# A nanobody against Endozoicomonas ascidiicola bacteriohemerythrin

The starting design was a 113-residue nanobody (VHH) modelled against a helical face of bacteriohemerythrin from Endozoicomonas ascidiicola. All structures and binding effects described here were computed, not measured at the bench.

Target sequence: MAHRYTEDQPKYADKPLYIVWTDKLCIGVNIIDEQHRGLVCIINTFYHDYEIGASISTLRATLKMLEEYAAIHFETEERILESINYPNLEEHKIKHAELLLKTQQMQNEVQVETDSWKIIPFLKRWWIEHIFEEDRQFEHVFK

Starting design: DVQLVESGGGLVQPGGSLRLSCAASESIFGVKSLAWYRQGPGEQRELVAVIFLNGRLVYADSVKGRFTISRDNAKNMVYLLMSNLRPEDTAVYYCNRGPQGPWGQGTQVTVSS

Computed backbone of the complex, before any changes:
């Protein structure tokens, strides 16, 4: 009872999610929407771990998960778009490749804890903009 | 960090071919993705071709069917075989692992009109 006067604040303070999923993010294709939720889950996990001061190895592991899952998701999306002869498929594929390359490069930057703050704006700009802005361009094809 | 040095550029007539090489200073085994970029006169640098660790290839629409990217991990080399070259392919070509620097010196390809 040496610290009774410091009535407990919970050690964990529940923090808001970085990305809050809403139905406005849905494209209307079940597997694509499910995979977009998975990407948001991974991004929110990184943000949470960063905010609570998780180790550099934890942060790097989460970025690796993001890259690997994104590659799977992009391949699924590209196969679906190919099956319907989407006319802008090749442009869409190059945007996917650019994002994966940037993610690989960012993983090198997380090797030093003092640089991990750069990841947060990256996650917001590239991954959110891809899910919401780029993929919405083909939404009308499936509705 | 791995240094990448481009070579193989030159002056070529329209319809000609060149093979660009990218030599790594260290082993590139396990490097996930390698790419060729180019920057034409007065233009922004653009992604031309990507080869992923699993062998998957992606090309810019402007070069698809004419250019082929490949890698030889045993030799620490990445290649860009360019065929049916056009004046608009004139650029400095760069090899890199991502869209941000540092960039090498690049190798100049000039396609005379």
């Amino acid at each position: 009872m040496a610290h009774r006067y410091t009535e407990d604040q919970p050690k964990y303070a529940d923090k808001p999610l970085y990305i809050v999923w809403t139905d406005k993010l849905c494209i209307g294709v079940n597997i694509i929407d499910e995979q977009h939720r998975g990407l948001v889950c991974i991004i929110n996990t990184f943000y949470h771990d960063y905010e609570i001061g998780a180790s550099i190895s934890t942060l790097r592991a989460t970025l690796k998960m993001l890259e690997e899952y994104a590659a799977i998701h992009f391949e699924t999306e590209e196969r679906i778009l190919e099956s319907i002869n989407y006319p802008n498929l090749e442009e869409h594929k190059i945007k996917h490749a650019e994002l994966l390359l940037k993610t690989q490069q960012m993983q090198n930057e997380v090797q030093v804890e003092t640089d991990s703050w750069k990841i947060i704006p990256f996650l917001k700009r590239w991954w959110i903009e891809h899910i919401f802005e780029e993929d919405r361009q083909f939404e009308h094809v499936f509705k | 960090d791995v240094q990448l040095v481009e070579s193989g550029g030159g002056l070529v007539q329209p319809g000609g071919s060149l093979r660009l090489s990218c030599a790594a200073s260290e082993s590139i085994f396990g490097v996930k993705s390698l790419a060729w970029y180019r920057q034409g006169p007065g233009e922004q640098r653009e992604l031309v071709a990507v080869i992923f660790l699993n062998g998957r290839l992606v090309y810019a629409d402007s070069v698809k069917g004419r250019f082929t990217i490949s890698r030889d991990n045993a030799k620490n080399m990445v290649y860009l075989l360019m065929s049916n070259l056009r004046p608009e392919d004139t650029a400095v070509y760069y090899c890199n692992r991502g869209p941000q620097g540092p960039w090498g010196q690049g190798t100049q390809v000039t396609v005379s009109s």

Residues were numbered sequentially along each chain, without an antibody scheme. The binder's A35, L47, V50 and P99 gathered around target L101, while its F52 lay on target A97 and L100, and its V58 on K93, I94 and A97. Around this largely nonpolar patch, binder K32, R56 and K64 formed salt bridges with target E67, E78 and E90, respectively. Backbone hydrogen bonds tied binder S33 to target Q104, and binder Q100 and G101 to target Q105.

Each mutant was built on the best design so far, the incumbent, and compared with it.

## 1. F52L, R56Y, Y59M

When F52L, R56Y and Y59M were introduced into the starting design, predicted binding was greatly weakened. No reliable pose emerged. These CDR2 changes removed the aromatic ring on target A97 and L100 and the charge paired with target E78, either of which could have mattered more than Y59's slight contacts. The starting design stayed.

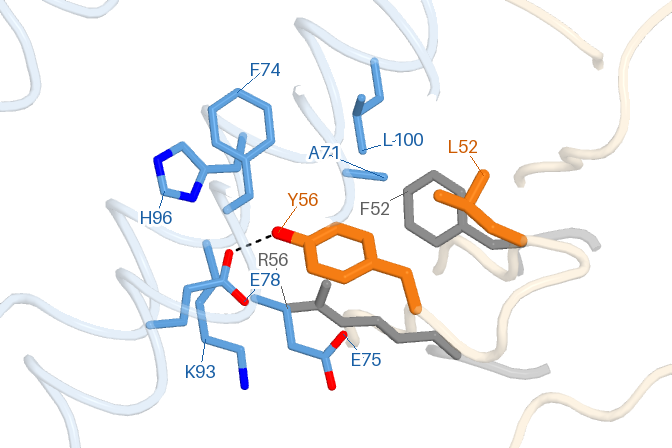
R56Y and F52L near target E75, E78 and L100, with old side chains gray, new ones orange and target residues blue. In every panel, a dashed line is a polar contact in that particular model; some don't hold up in repeat predictions, and the text doesn't count them.

## 2. V31I, V58I

Relative to the incumbent, V31I and V58I made the modelled interaction weaker. In CDR2, V58 had rested on target K93, I94 and A97, but isoleucine kept only A97, suggesting a poor fit for the extra carbon. Binder position 31 lost its glancing contact with target Q104, and S33 its backbone hydrogen bond there. The mutant was dropped.

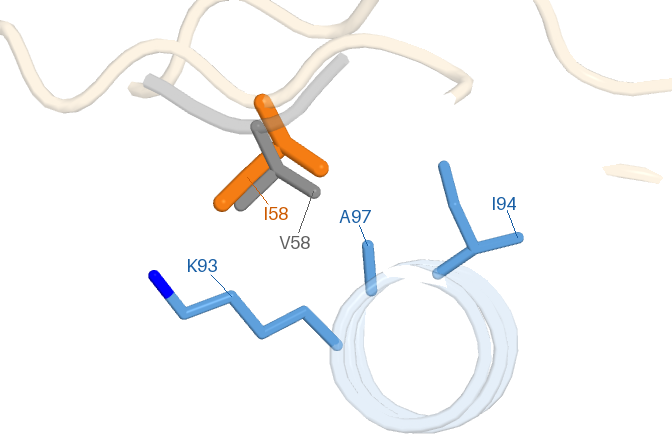
V58I beside target K93, I94 and A97.

## 3. V31I, R56K

With V31I and R56K in place, the binder was predicted to outbind the incumbent. In CDR2, R56 had paired with target E78 alone, whereas lysine lay against E75 and bridged both glutamates. That probably explained the gain, since I31 made no lasting contact and binder S33 again lost its backbone bond to target Q104. Both changes were carried forward.

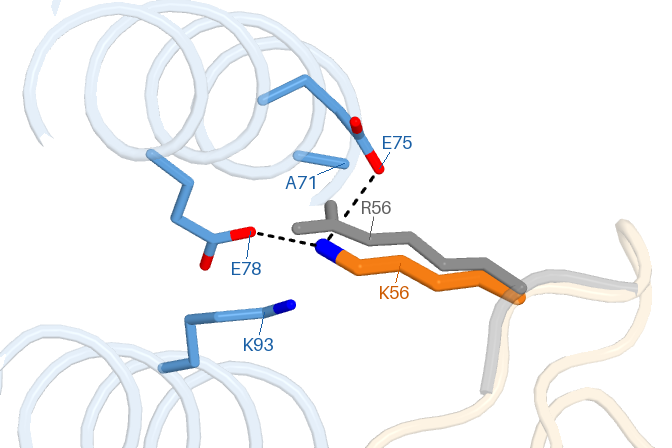
R56K with target A71, E75, E78 and K93.

## 4. V50L, Q100L, G101N

In this binder, V50L, Q100L and G101N sharply reduced predicted binding. V50 had sat against target L101, and in CDR3, Q100 had made a backbone hydrogen bond to target Q105, which G101 grazed. Larger residues at binder positions 50 and 101 may have crowded the helix, but the mutant could not be placed with confidence. It was discarded.

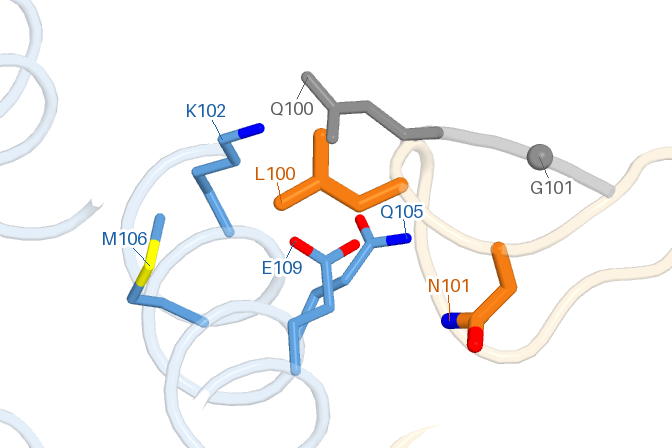
Q100L and G101N laid onto the earlier pose, near target K102, Q105 and E109.

## 5. S33R, Y59E, G98L, Q100F

S33R, Y59E, G98L and Q100F, applied together, yielded a much looser predicted binder. S33 and Q100 had hydrogen-bonded to target Q104 and Q105. Three bulky side chains near those glutamines, or a new negative charge near target E90, could have been responsible, though no dependable pose was available to distinguish them. None was kept.

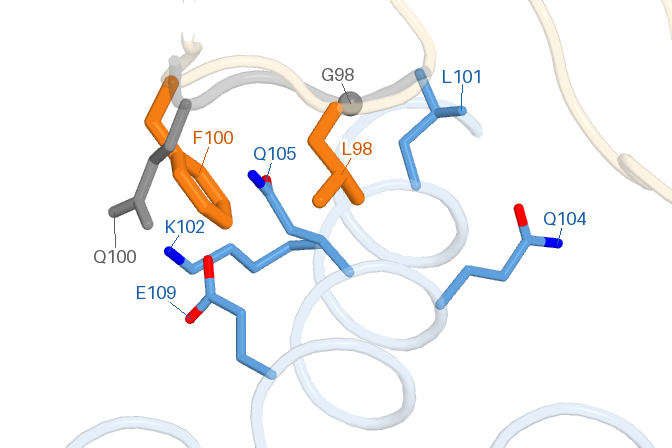
Q100F and G98L laid onto the earlier pose, near target L101, Q104 and Q105.

## 6. S33G, P99Y, G101E

Against the target, the S33G, P99Y, G101E mutant was predicted to perform better than the incumbent. In CDR1, G33 bonded to target Q104 through the backbone, replacing serine's hydrogen bond. In CDR3, Y99 retained proline's packing against target L101 and K102, while E101 found no steady partner.

Binder R97 gained a backbone bond to target Q104, although binder K32 lost contacts with Q104 and Q107. Removing the serine side chain and the rigid proline may have let the loops settle better on the helix. This mutant became the incumbent.

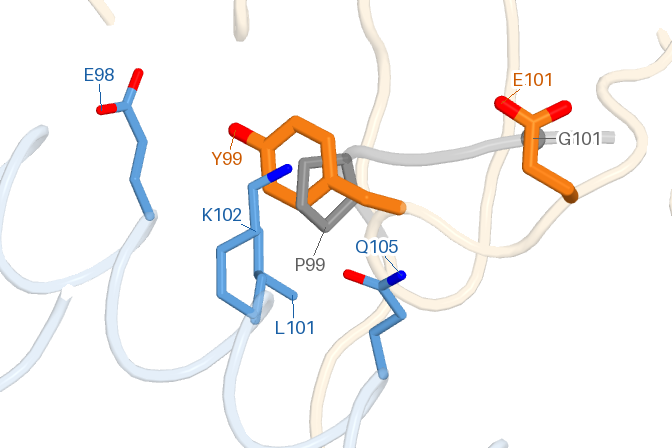
P99Y and G101E with target E98, L101, K102 and Q105.

## 7. Y59F, E101G

When Y59F and E101G were introduced, computed binding was essentially unchanged. Binder position 59 remained peripheral without its hydroxyl, brushing target I94. The restored glycine made a backbone bond to target Q105, and binder Y99 shifted from target L101 to E98. These small exchanges may have cancelled out, and the incumbent stayed.

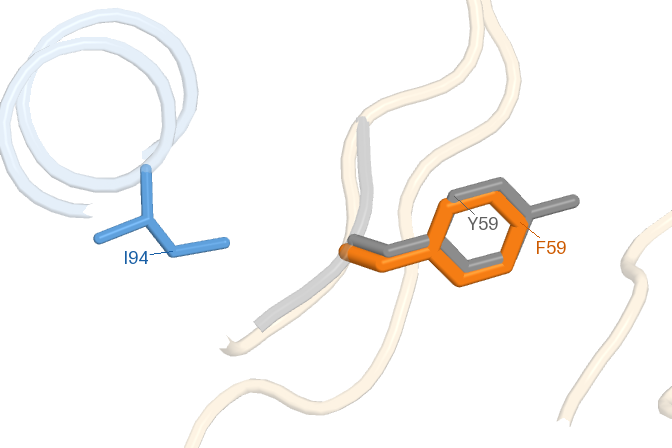
Y59F beside target I94.

## 8. K32N, A35F, V50I

Relative to the incumbent, K32N, A35F and V50I made the predicted interaction far weaker. Asparagine could not supply K32's salt bridge to target E67, and the other changes added bulk beside target L101, possibly overfilling that space. The pose was too uncertain to confirm either explanation, and the changes were dropped.

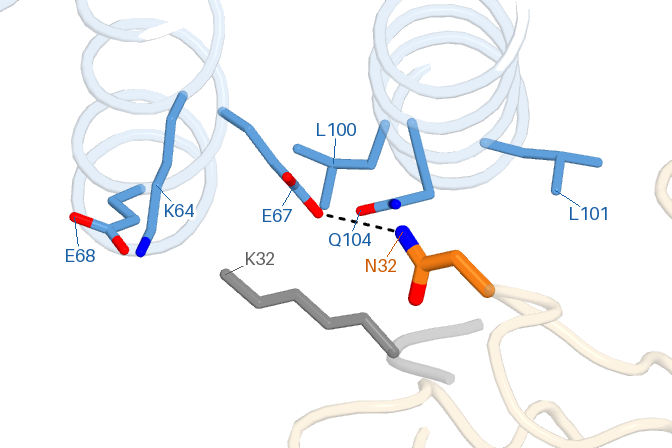
K32N near target K64, E67, E68 and Q104.

## 9. G33S, Y99P

With G33S and Y99P in place, the binder was predicted to underperform the incumbent by a wide margin. Serine still hydrogen-bonded to target Q104, but proline covered only L101, giving up K102, and binder R97 lost its backbone bond to Q104. This rejected double reversion suggested that mutant 6 owed its gain to position 33, position 99 or both, rather than to G101E.

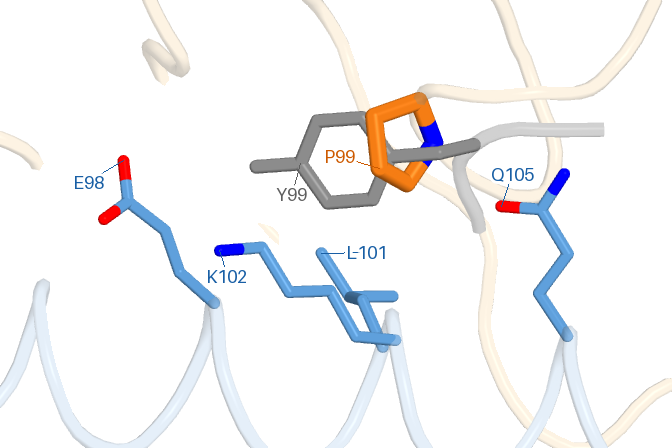
Y99P with target E98, L101, K102 and Q105.

## 10. G33S, Y99P, Q100P

In this binder, G33S, Y99P and Q100P reduced modelled binding. S33 bonded to target Q104, binder R97 again lost its backbone bond, and P99 only skimmed target K102 and Q105. P100 packed against target E109, where glutamine had merely grazed Q105 and N108, which may explain the smaller loss than in mutant 9. The incumbent was retained.

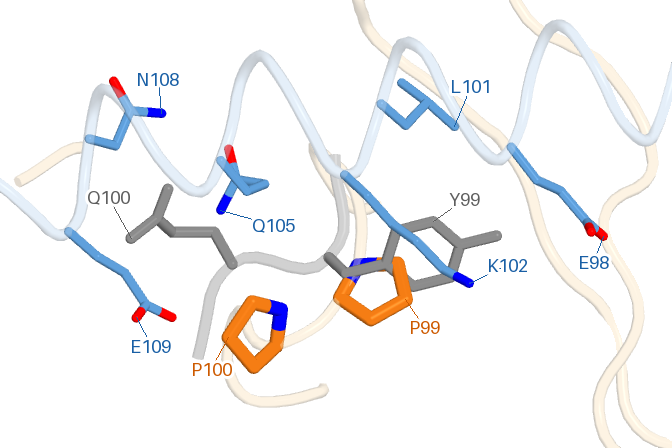
Y99P and Q100P near target K102, Q105, N108 and E109.

## 11. G98D, Y99R

G98D and Y99R, applied to the incumbent, yielded a far looser binder in the prediction. Tyrosine's packing against target L101 and K102 gave way to a faint arginine contact with Q105, and aspartate brought a charge close to nonpolar L101. Binder R97 lost its backbone bond to target Q104, and binder D61 its contact with E90. Charged residues seemed ill suited to this stretch of CDR3, and neither was kept.

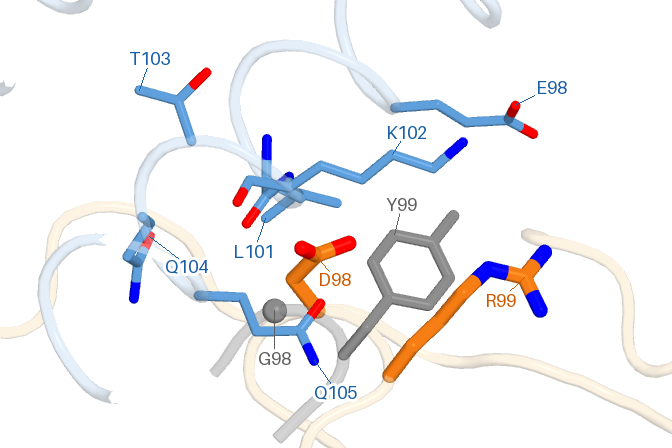
Y99R and G98D near target L101, K102, Q104 and Q105.

## 12. V50G, F52W, V58F

Against the target, the V50G, F52W, V58F mutant was computed to perform far worse than the incumbent. The original CDR2 trio had covered target K93, I94, A97, L100 and L101. Deleting one side chain while enlarging two probably spoiled that fit, though no trustworthy pose was obtained. The mutant was set aside.

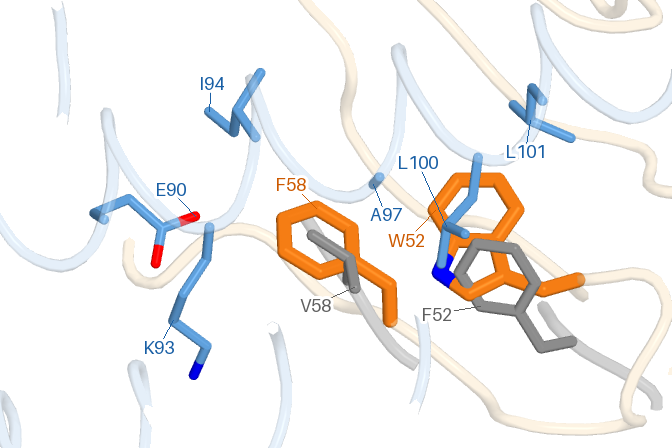
F52W and V58F with target K93, I94, A97 and L100.

## 13. K32Y, F52H, Y99I

When K32Y, F52H and Y99I were introduced, expected binding fell steeply. They removed the charge facing target E67, put a more polar ring by A97 and L100, and took the aromatic ring off L101 and K102. With no settled pose, the loss could not be traced to any one change. The incumbent stood.

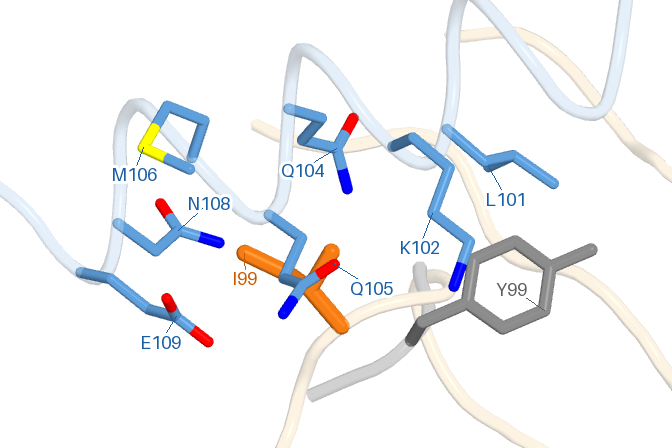
Y99I laid onto the earlier pose, near target L101, K102 and Q105.

## 14. G33R, V50L, R97K

Relative to the incumbent, G33R, V50L and R97K made the modelled interaction much weaker. G33 and R97 had both made backbone bonds to target Q104, R97 had also bonded to N108, and V50 had contacted L101. A long, charged residue at position 33 may have disturbed this cluster, as might either other change, but the binder's placement was unreliable. All three were dropped.

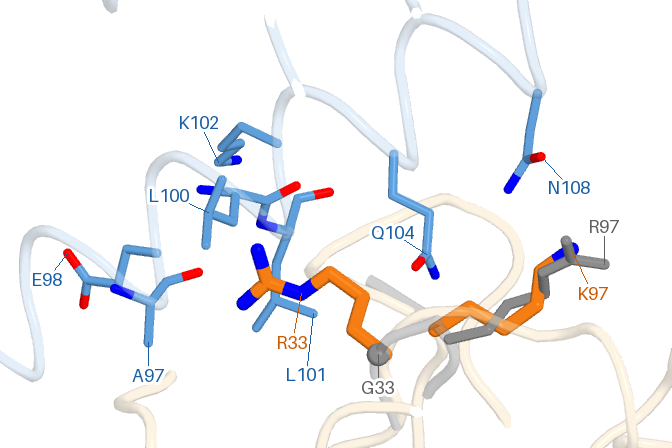
G33R and R97K laid onto the earlier pose, near target L101, Q104 and N108.

## 15. G30N, G33L, Y59F, Q100N

With G30N, G33L, Y59F and Q100N in place, the binder was predicted to outbind the incumbent. L33 kept the backbone bond to target Q104 and added nonpolar packing against L100 and L101. Binder N100 and E101 both gained backbone bonds to target Q105, while N30 made no stable contact and F59 stayed marginal.

Binder V50 moved from target L101 to A97, F52 left A97, and K32 lost its salt bridge with target E67. The leucine packing and new bonds plausibly outweighed these losses, although no change was tested alone. All four were kept.

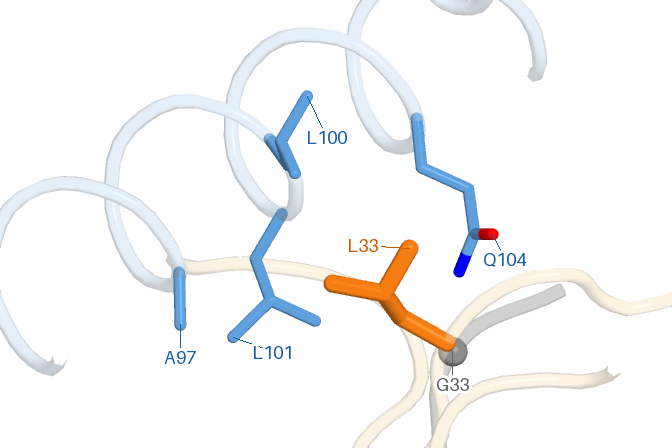
G33L with target A97, L100, L101 and Q104.

## The resulting design

Mutant 15 was the best overall, with far better predicted binding than the start. It carried G30N, V31I, S33L, R56K, Y59F, P99Y, Q100N and G101E, and its interface was modelled with confidence.

Final design: DVQLVESGGGLVQPGGSLRLSCAASESIFNIKLLAWYRQGPGEQRELVAVIFLNGKLVFADSVKGRFTISRDNAKNMVYLLMSNLRPEDTAVYYCNRGYNEPWGQGTQVTVSS

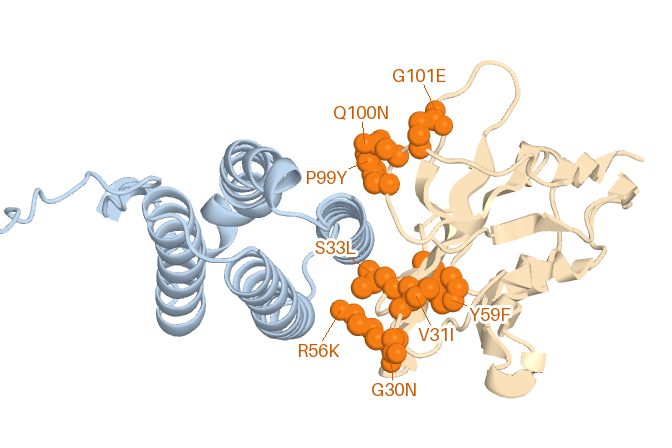
The whole final complex, with the target pale blue, the binder pale orange and side chains that differ from the start as orange spheres.

## What the predictions favored

The predictions favored closely fitted nonpolar side chains over target I94, A97, L100 and L101, supplied by binder L33, A35, L47, V50, F52 and V58. Around them, lysines suited the acidic rim: binder K56 paired with target E75 and E78, K64 with E90, and K32 with E67 or, finally, E68. Tyrosine at binder position 99 covered target K102. Backbone hydrogen bonds anchored CDR1 and CDR3 to target Q104 and Q105, with binder R97 also reaching N108.

They disfavored mutants that resized binder V50 or V58, replaced F52 or K32, put arginine at 33, enlarged G98 or gave up Y99. Those changes always came with others, so each warning remained an inference. At position 33, bulk itself was acceptable when it came as a leucine lying against the target's own leucines.